# Shaping a nanobody against a DUF4286 protein

A phenylalanine is the lone aromatic residue in a helical patch of alanines, other aliphatic side chains and polar groups on a bacterial DUF4286 domain-containing protein, the target of this nanobody. Every structure and outcome here comes from a computer model's assessment of the interface, not from experiment.

Target: MVIYQVLCTVPRAIEDEWRLWMLREHIRDVMNTEMFEHVMVARVLKPADDAHVRYCIQYYAPTLEHYEQYRKDFAPVLQAAHNAKYGGTISIERTVMVTDDAEHVERTERQR

Starting nanobody: EVQLVESGGGLVQAGGSLRLSCVASGIFANLEIMAWYRQPPGNERDWVATIVDDKTYYADSVKGRFTVSRDNAKNTLYLQMNSLEPEDTATYYCWDYKRLIWGQGTLVTVSS

Modelled complex:
């Protein structure tokens, strides 16, 4: 599983309109490429900033090949769509990660 | 049913100019995100330019030489290519992002 992470730093003044557009339009458009099976959206609570809020968006691709196809065929257009509305206003950091195996990690069971 | 048909390709000498057209047939609704891609012989498809509403975006390799534009009354996307170089030789495709459809392509050959 490959994770394409997009970390957005958003001025608070435009947070509500940006978040609504992201959830109703842009994230859906990314998922409709069918290169990703899942998406997670999280608002970063810490570190905090009075002027900005940060959102972490993670798209989950089955393989690196799915992500590379997204990057070649779709990313230039989808990034242009975001930049058309918010270019120069919102800072974006992009990270690509592969999941590590944690299926054998268990909590310690308490006995009574 | 929507189809995209590219035209305007041909043989041109280095330093020359061509204008490509992409005519969309069928019913269009709402604002469109359209793009140009190219596939050089024996190579993978590369992004060239994107238009979103009134805003345009270009690959670094074509910036300053190529201009994308749109005539909504004619349902036509254009690519003006100036200062053509042999490395611009490729089959050029237009692409409708929302419908995920490609045209059949038009061949541009730039000779020295």
């Amino acid at each position: 599983m490959v994770i394409y992470q997009v970390l957005c730093t958003v001025p608070r003044a435009i947070e509500d309109e940006w978040r609504l557009w992201m959830l109703r339009e842009h994230i859906r458009d990314v998922m409709n490429t069918e290169m990703f099976e899942h998406v997670m959206v999280a608002r970063v609570l810490k570190p905090a900033d009075d002027a900005h809020v940060r959102y972490c968006i993670q798209y989950y691709a089955p393989t690196l090949e799915h992500y590379e196809q997204y990057r070649k065929d779709f990313a230039p257009v989808l990034q242009a769509a975001h930049n058309a509305k918010y270019g120069g206003t919102i800072s974006i950091e992009r990270t690509v990660m592969v999941t590590d195996d944690a299926e054998h990690v268990e909590r310690t069971e308490r006995q009574r | 049913e929507v189809q995209l048909v590219e035209s305007g390709g041909g043989l041109v000498q280095a330093g020359g100019s061509l204008r490509l057209s992409c005519v969309a047939s069928g019913i269009f609704a709402n604002l469109e995100i359209m793009a140009w891609y190219r596939q050089p012989p024996g190579n993978e498809r590369d992004w060239v330019a994107t238009i979103v509403d009134d805003k345009t975006y270009y690959a670094d390799s074509v910036k300053g030489r190529f201009t994308v534009s749109r005539d909504n009354a004619k349902n036509t996307l254009y690519l003006q290519m100036n200062s053509l170089e042999p490395e611009d030789t490729a089959t050029y495709y237009c692409w409708d992002y929302k419908r995920l459809i490609w045209g059949q392509g038009t061949l541009v050959t730039v000779s020295s």

Numbering runs sequentially along each chain, without an antibody scheme. All mutations are in the binder, and each variant is built on and compared with the current lead, initially the starting nanobody.

## Y57I and L100V

Tyr57 in CDR2 lies against target Ala80, Asn83 and Ala84 and hydrogen-bonds to the Ala84 backbone, while Leu100 in CDR3 grazes target Asn32 and Phe74. What happens with smaller, branched replacements?

The modelled interface deteriorates, and the variant has no reliable placement. Isoleucine may cover the alanines less well than a flat ring, though either mutation could be responsible.

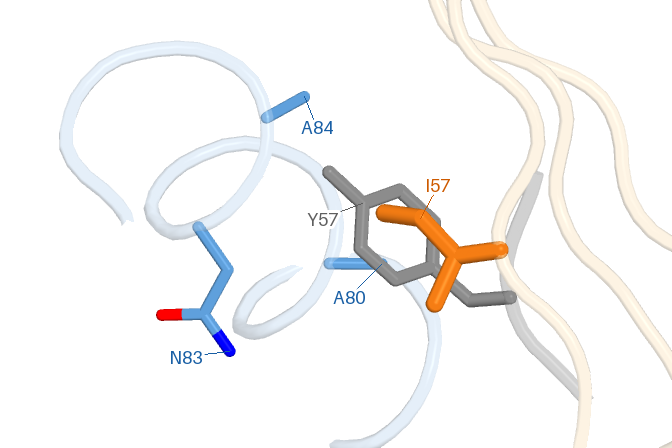
Y57I beside target Ala80, Asn83 and Ala84, with the old side chain gray, the new one orange and target residues blue. Only one of the repeated predictions is pictured each time, with dashes for its possible hydrogen bonds; only those that persist from model to model count as bonds in the text.

## T50H and Y97R

Thr50 in CDR2 touches target Val77 and Ala80. Tyr97 in CDR3 meets target Asp29, Val77 and Leu78, hydrogen-bonding to the aspartate. Do histidine and arginine suit these places?

The predicted effect is negative, and the binding geometry is uncertain. Arginine could in principle pair with Asp29, but both mutations probably bring polar bulk against nonpolar surface.

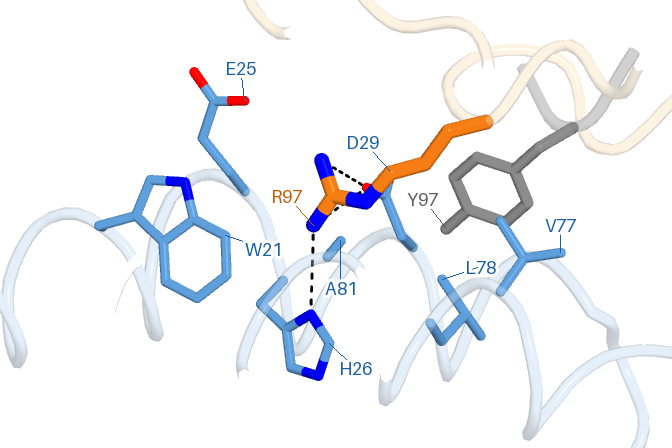
Y97R with target residues including Glu25, Asp29, Val77 and Leu78.

## Y57W and K98N

Tyr57 covers target Ala80, Asn83 and Ala84. Lys98 in CDR3 forms a salt bridge with target Asp29, though near the like-charged Arg28. How do a larger ring and a neutral amide fare?

By the model, this variant is less likely to bind, and it finds no dependable position. Asparagine cannot form the salt bridge and tryptophan may be too wide, but their effects cannot be separated.

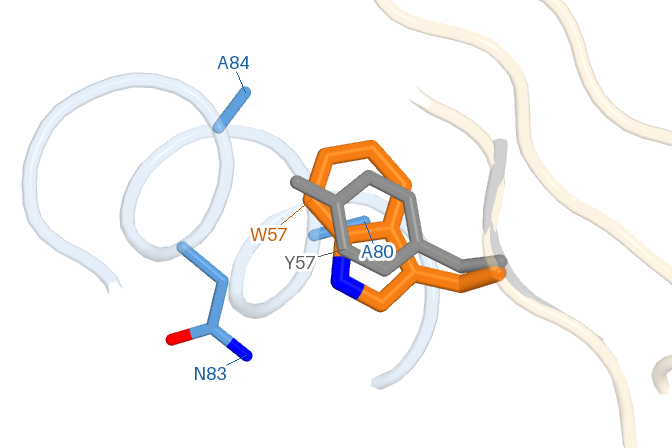
Y57W, laid onto the earlier design's pose, with target Ala80, Asn83 and Ala84.

## Y57F and Y97P

Tyr57 hydrogen-bonds to the target's Ala84 backbone, and Tyr97 to its Asp29. What follows when both hydroxyls go?

The modelled interface improves, making this the current lead. Phe57 still covers target Ala80, Asn83 and Ala84, Pro97 touches only Val77, and binder Ala35 now reaches that valine too. Neither hydrogen bond appears essential. Proline might stiffen the loop, but the gain belongs to the pair.

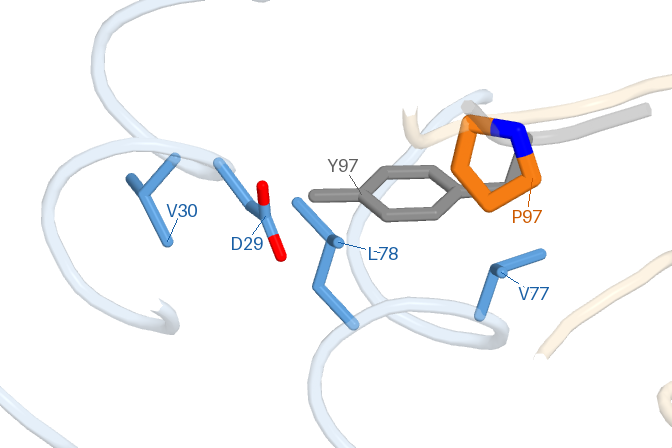
Y97P with target Asp29, Val30, Val77 and Leu78.

## T50F, F57W and K98H

Thr50 meets target Val77 and Ala80, Phe57 covers Ala80, Asn83 and Ala84, and Lys98 now bridges to both Glu25 and Asp29. What do new rings at all three positions do?

The predicted effect is strongly negative, leaving no trustworthy complex. Crowding in CDR2 is plausible, and a shorter, mostly neutral histidine is unlikely to replace lysine's salt bridges.

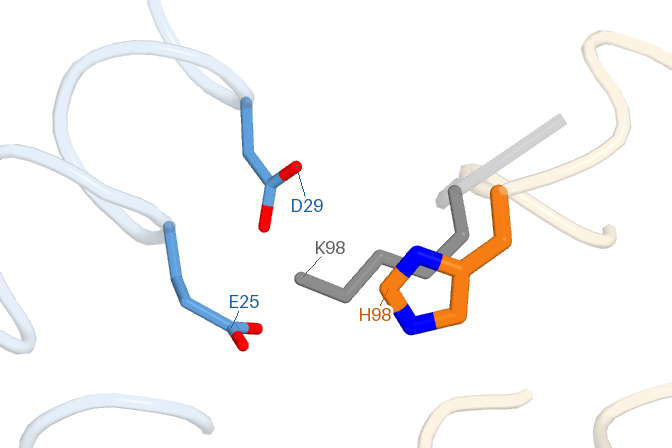
K98H, laid onto the earlier design's pose, with target Glu25 and Asp29.

## I33E and F57Y

Ile33 in CDR1 touches target Val77 and Ala81, and Phe57 sits over Ala80, Asn83 and Ala84. How does the model respond to an acid and a restored tyrosine?

It finds the variant much less likely to bind and cannot place it with assurance. The starting design accommodates Tyr57, so suspicion falls on Glu33, which would put a charge against nonpolar side chains.

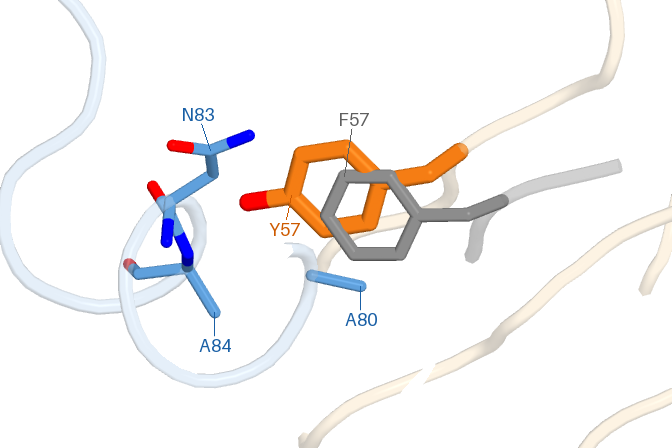
F57Y with target Ala80, Asn83 and Ala84.

## T50I and L100Y

Thr50 contacts target Val77 and Ala80, while Leu100 rests on target Asn32. What comes of enlarging both?

The predicted effect is positive, and this variant becomes the current lead. Ile50 adds target Pro76 to its contacts, and Tyr100 meets Phe74. Binder Trp95 gains a hydrogen bond to the target's Asp73 backbone and binder Trp102 touches that residue, while binder Ile33, Ala35 and Tyr37 lose some contact. Isoleucine keeps threonine's branching but is wholly nonpolar, which plausibly suits this surface, although neither mutation is tested alone.

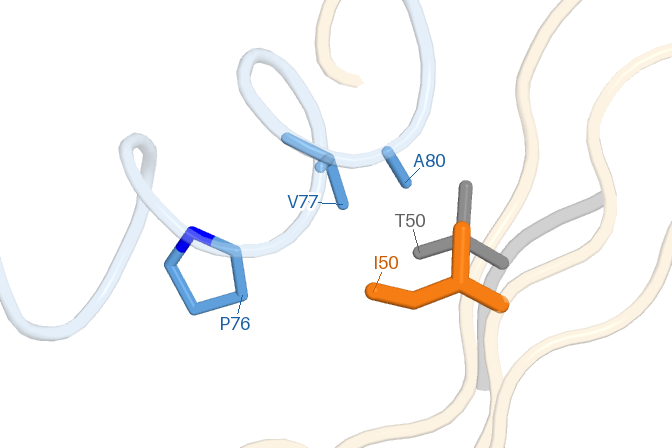
T50I with target Pro76, Val77 and Ala80.

## V52F, P97L and Y100M

Val52 in CDR2 sits among target Ala80, Ala81 and Ala84, Pro97 touches Val77, and Tyr100 touches Phe74. Where does this hydrophobic reshuffle lead?

The modelled interface deteriorates. Leu97 adds target Leu78 and Met100 adds Asn32 and Thr33, but Phe52 trades Ala80 for Lys85, and binder Arg45, Trp95 and Trp102 lose interactions with target Asp73. The ring may be too large for valine's place.

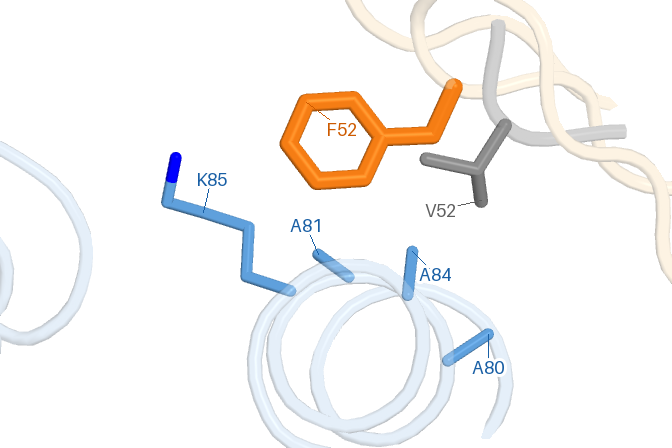
V52F with target Ala80, Ala81, Ala84 and Lys85.

## K55V and Y100M

Lys55 in CDR2 touches target Ala84 and hydrogen-bonds to its backbone, and Tyr100 lies against target Phe74. What do valine and methionine change?

The predicted effect is about neutral, so the current lead stays. Val55 keeps the contact without the hydrogen bond, and Met100 spans target Asn32, Thr33 and Phe74. Binder Ile33, Ala35 and Tyr37 regain contacts, while Trp95 and Trp102 lose their links to target Asp73 and Pro97 leaves Val77. Gains and losses may cancel.

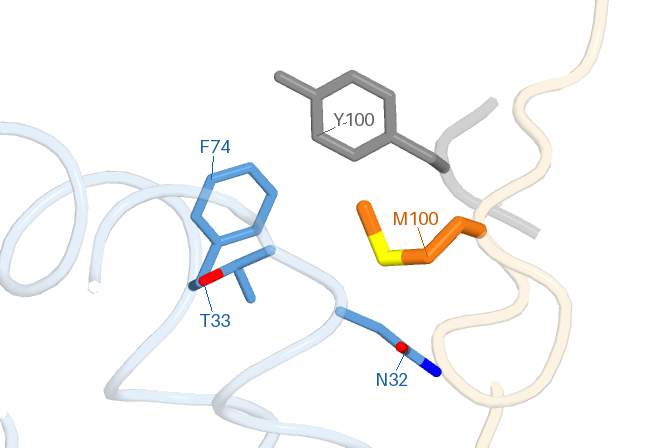
Y100M with target Asn32, Thr33 and Phe74.

## P97W and K98Y

Pro97 touches target Val77, and Lys98 pairs with target Asp29. How do neighbouring aromatics perform here?

The modelled interface deteriorates sharply. Trp97 spreads over target Asp29, Thr33, Phe74, Val77 and Leu78, but Tyr98 makes no lasting contact and binder Trp95 loses its hydrogen bond. Broader contact apparently cannot offset the missing salt bridge, or tryptophan itself strains the fit.

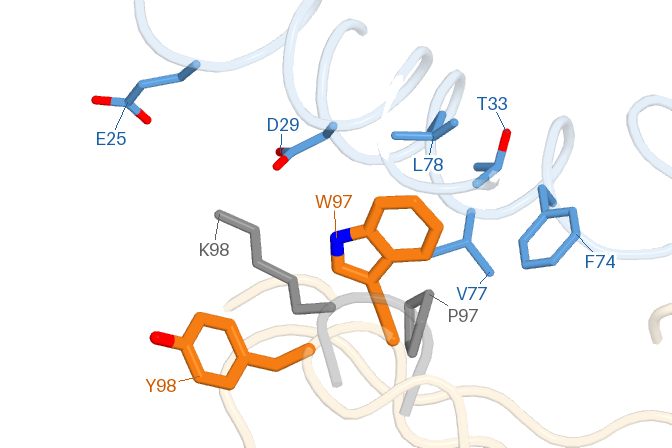
P97W and K98Y with target residues including Glu25, Asp29, Phe74 and Val77.

## I33V, I50V and V52L

Ile33 meets target Val77, Ile50 covers Pro76, Val77 and Ala80, and Val52 touches Ala80, Ala81 and Ala84. What is the effect of shrinking two side chains and lengthening the third?

The variant is far less likely to bind, by the model, and its placement is unresolved. All three remain aliphatic, which suggests that shape matters here as well as hydrophobicity.

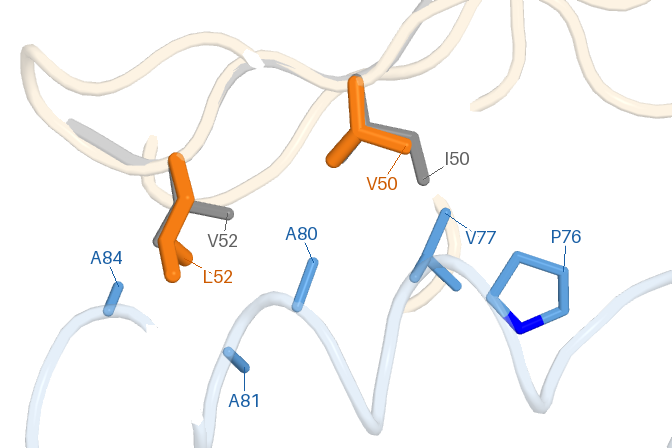
V52L and I50V, laid onto the earlier design's pose, with target Pro76, Val77, Ala80, Ala81 and Ala84.

## I50A and W95L

Ile50 lies across target Pro76, Val77 and Ala80. Trp95 in CDR3 touches target Phe74 and hydrogen-bonds to the Asp73 backbone. What results from trimming both?

The predicted effect is negative. Ala50 only brushes Ala80, and Leu95 keeps Phe74 but has no side-chain hydrogen-bond donor. Binder Ala35 regains target Val77, yet the interface is probably left underfilled.

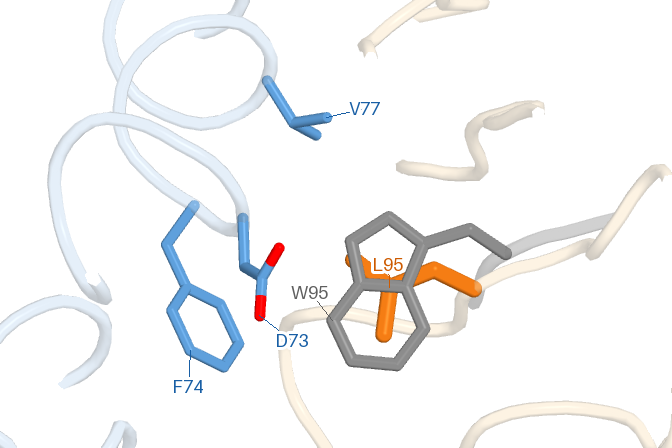
W95L with target Asp73, Phe74 and Val77.

## V52T and Y100G

Val52 faces target Ala80, Ala81 and Ala84, and Tyr100 meets target Phe74. How do threonine and glycine compare?

Binding becomes much less likely in the model, which settles on no convincing arrangement. Threonine would bring a hydroxyl against methyl groups, while glycine removes a side chain and may loosen CDR3. Either could account for the drop.

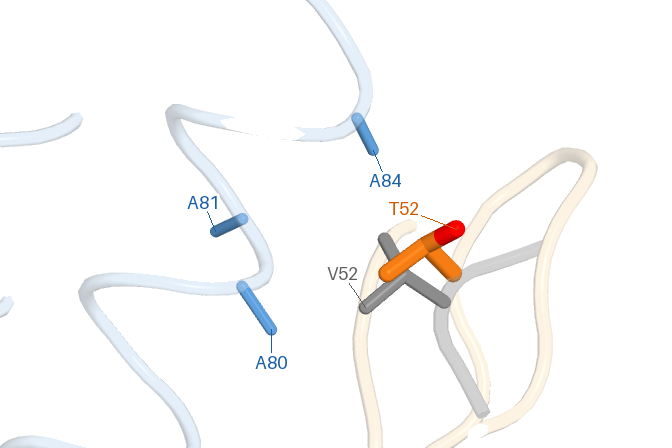
V52T with target Ala80, Ala81 and Ala84.

## K55R and F57L

Lys55 hydrogen-bonds to the target's Ala84 backbone, and Phe57 covers Ala80, Asn83 and Ala84. What happens when each keeps its broad chemical character but changes shape?

The modelled interface deteriorates greatly. Arg55 reproduces lysine's contacts, whereas Leu57 merely skims Ala80; binder Trp95 and Trp102 also lose their links to target Asp73. The missing ring is the likelier cause, since small alanines leave a flat surface that leucine may cover poorly.

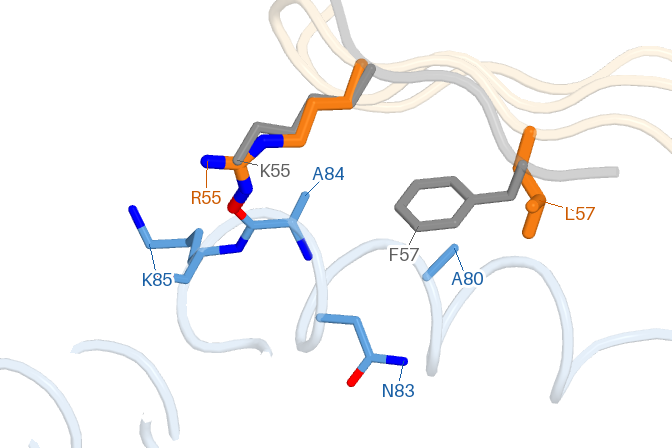
K55R and F57L with target Ala80, Asn83, Ala84 and Lys85.

## K55V, P97L and Y100M

Lys55 contacts target Ala84, Pro97 touches Val77, and Tyr100 touches Phe74. How do these previously tried mutations behave together?

The variant is more likely to bind, by the model, and becomes the current lead. Val55 stays on target Ala84, Leu97 reaches Val77 and Leu78, and Met100 spans Asn32, Thr33 and Phe74. Binder Tyr37 and Trp95 pick up target Val77, though Trp95 and Trp102 give up their links to Asp73.

K55V with Y100M is roughly neutral, so P97L makes the difference in this background, probably by extending nonpolar contact. That also points to Phe52 as the liability in the earlier variant containing Leu97.

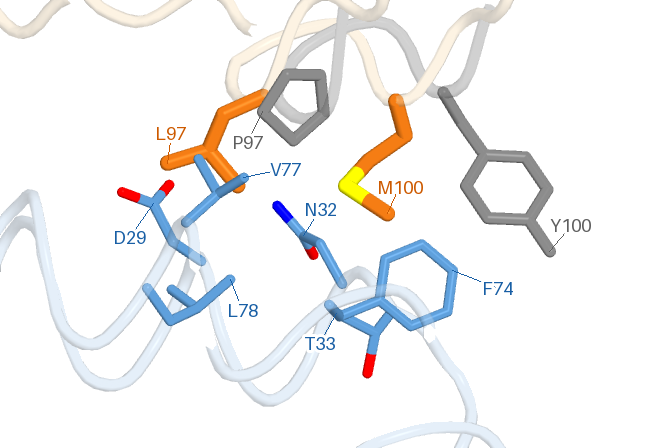
Y100M and P97L with target residues including Asn32, Thr33, Phe74, Val77 and Leu78.

## V55I and L97F

Val55 touches target Ala84, and Leu97 meets target Val77 and Leu78. What does a little more bulk do?

The predicted effect is negative. Ile55 reaches nothing new, Phe97 adds target Asp29, and binder Met100 loses target Asn32. The ring may crowd the aspartate that binder Lys98 pairs with, but the contacts do not clearly explain the result.

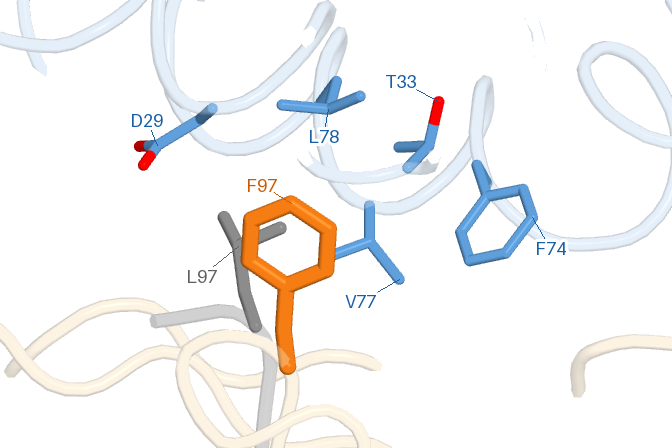
L97F with target Asp29, Thr33, Phe74, Val77 and Leu78.

## I50Y and L97P

Ile50 covers target Pro76, Val77 and Ala80, while Leu97 touches Val77 and Leu78. How does tyrosine fare alongside a return to proline?

The modelled interface deteriorates severely, with no well-defined docking. Proline presumably forfeits leucine's gain, but earlier leads tolerate it, so Tyr50 is the stronger suspect. Every variant with a ring at position 50 fares poorly, suggesting limited room.

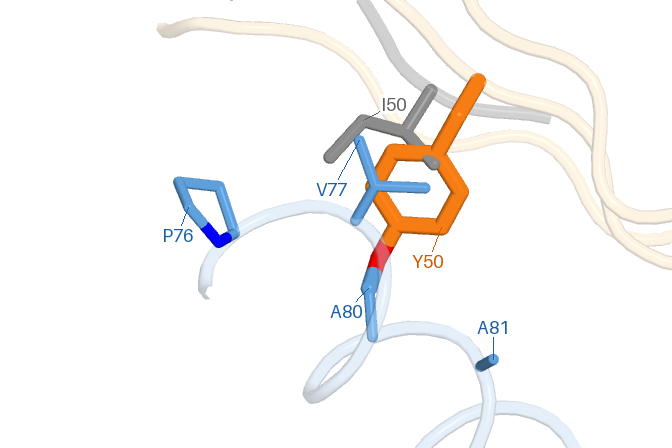
I50Y with target Pro76, Val77, Ala80 and Ala81.

## The resulting design

The best design overall comes from the K55V, P97L and Y100M step and differs from the start by T50I, K55V, Y57F, Y97L and L100M. By the model it is far more likely to bind than the start, although confidence in its interface is only moderate.

Final nanobody: EVQLVESGGGLVQAGGSLRLSCVASGIFANLEIMAWYRQPPGNERDWVAIIVDDVTFYADSVKGRFTVSRDNAKNTLYLQMNSLEPEDTATYYCWDLKRMIWGQGTLVTVSS

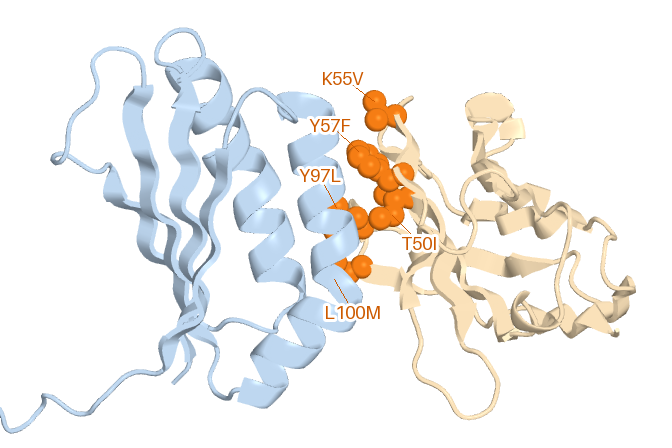
The final complex, with the target pale blue, the binder pale orange and side chains differing from the start as orange spheres.

## What this target wants

The predictions favor closely fitted nonpolar side chains along the target helix from Phe74 to Ala84. On the binder, that means isoleucine at 50 over target Pro76, Val77 and Ala80, compact valine at 52 among the alanines, and a flat phenylalanine at 57. Binder Trp95 and Leu97 cover target Phe74, Val77 and Leu78, with Met100 extending to Asn32 and Thr33. Position 55 seems more permissive, accepting lysine or valine.

Charges belong at the edges, where binder Lys98 pairs with target Glu25 and Asp29, and framework Glu44 with target Lys72. Framework Tyr37 and Trp47 also contribute, against target Asp73, Val77 and Pro76, but are never varied.

Because mutations come in groups, the cautions are inferences. The predictions disfavor rings at binder positions 50 and 52, aliphatic residues or tryptophan at 57, an acid at 33, stripping bulk from 50, 95 or 100, and losing the positive charge at 98.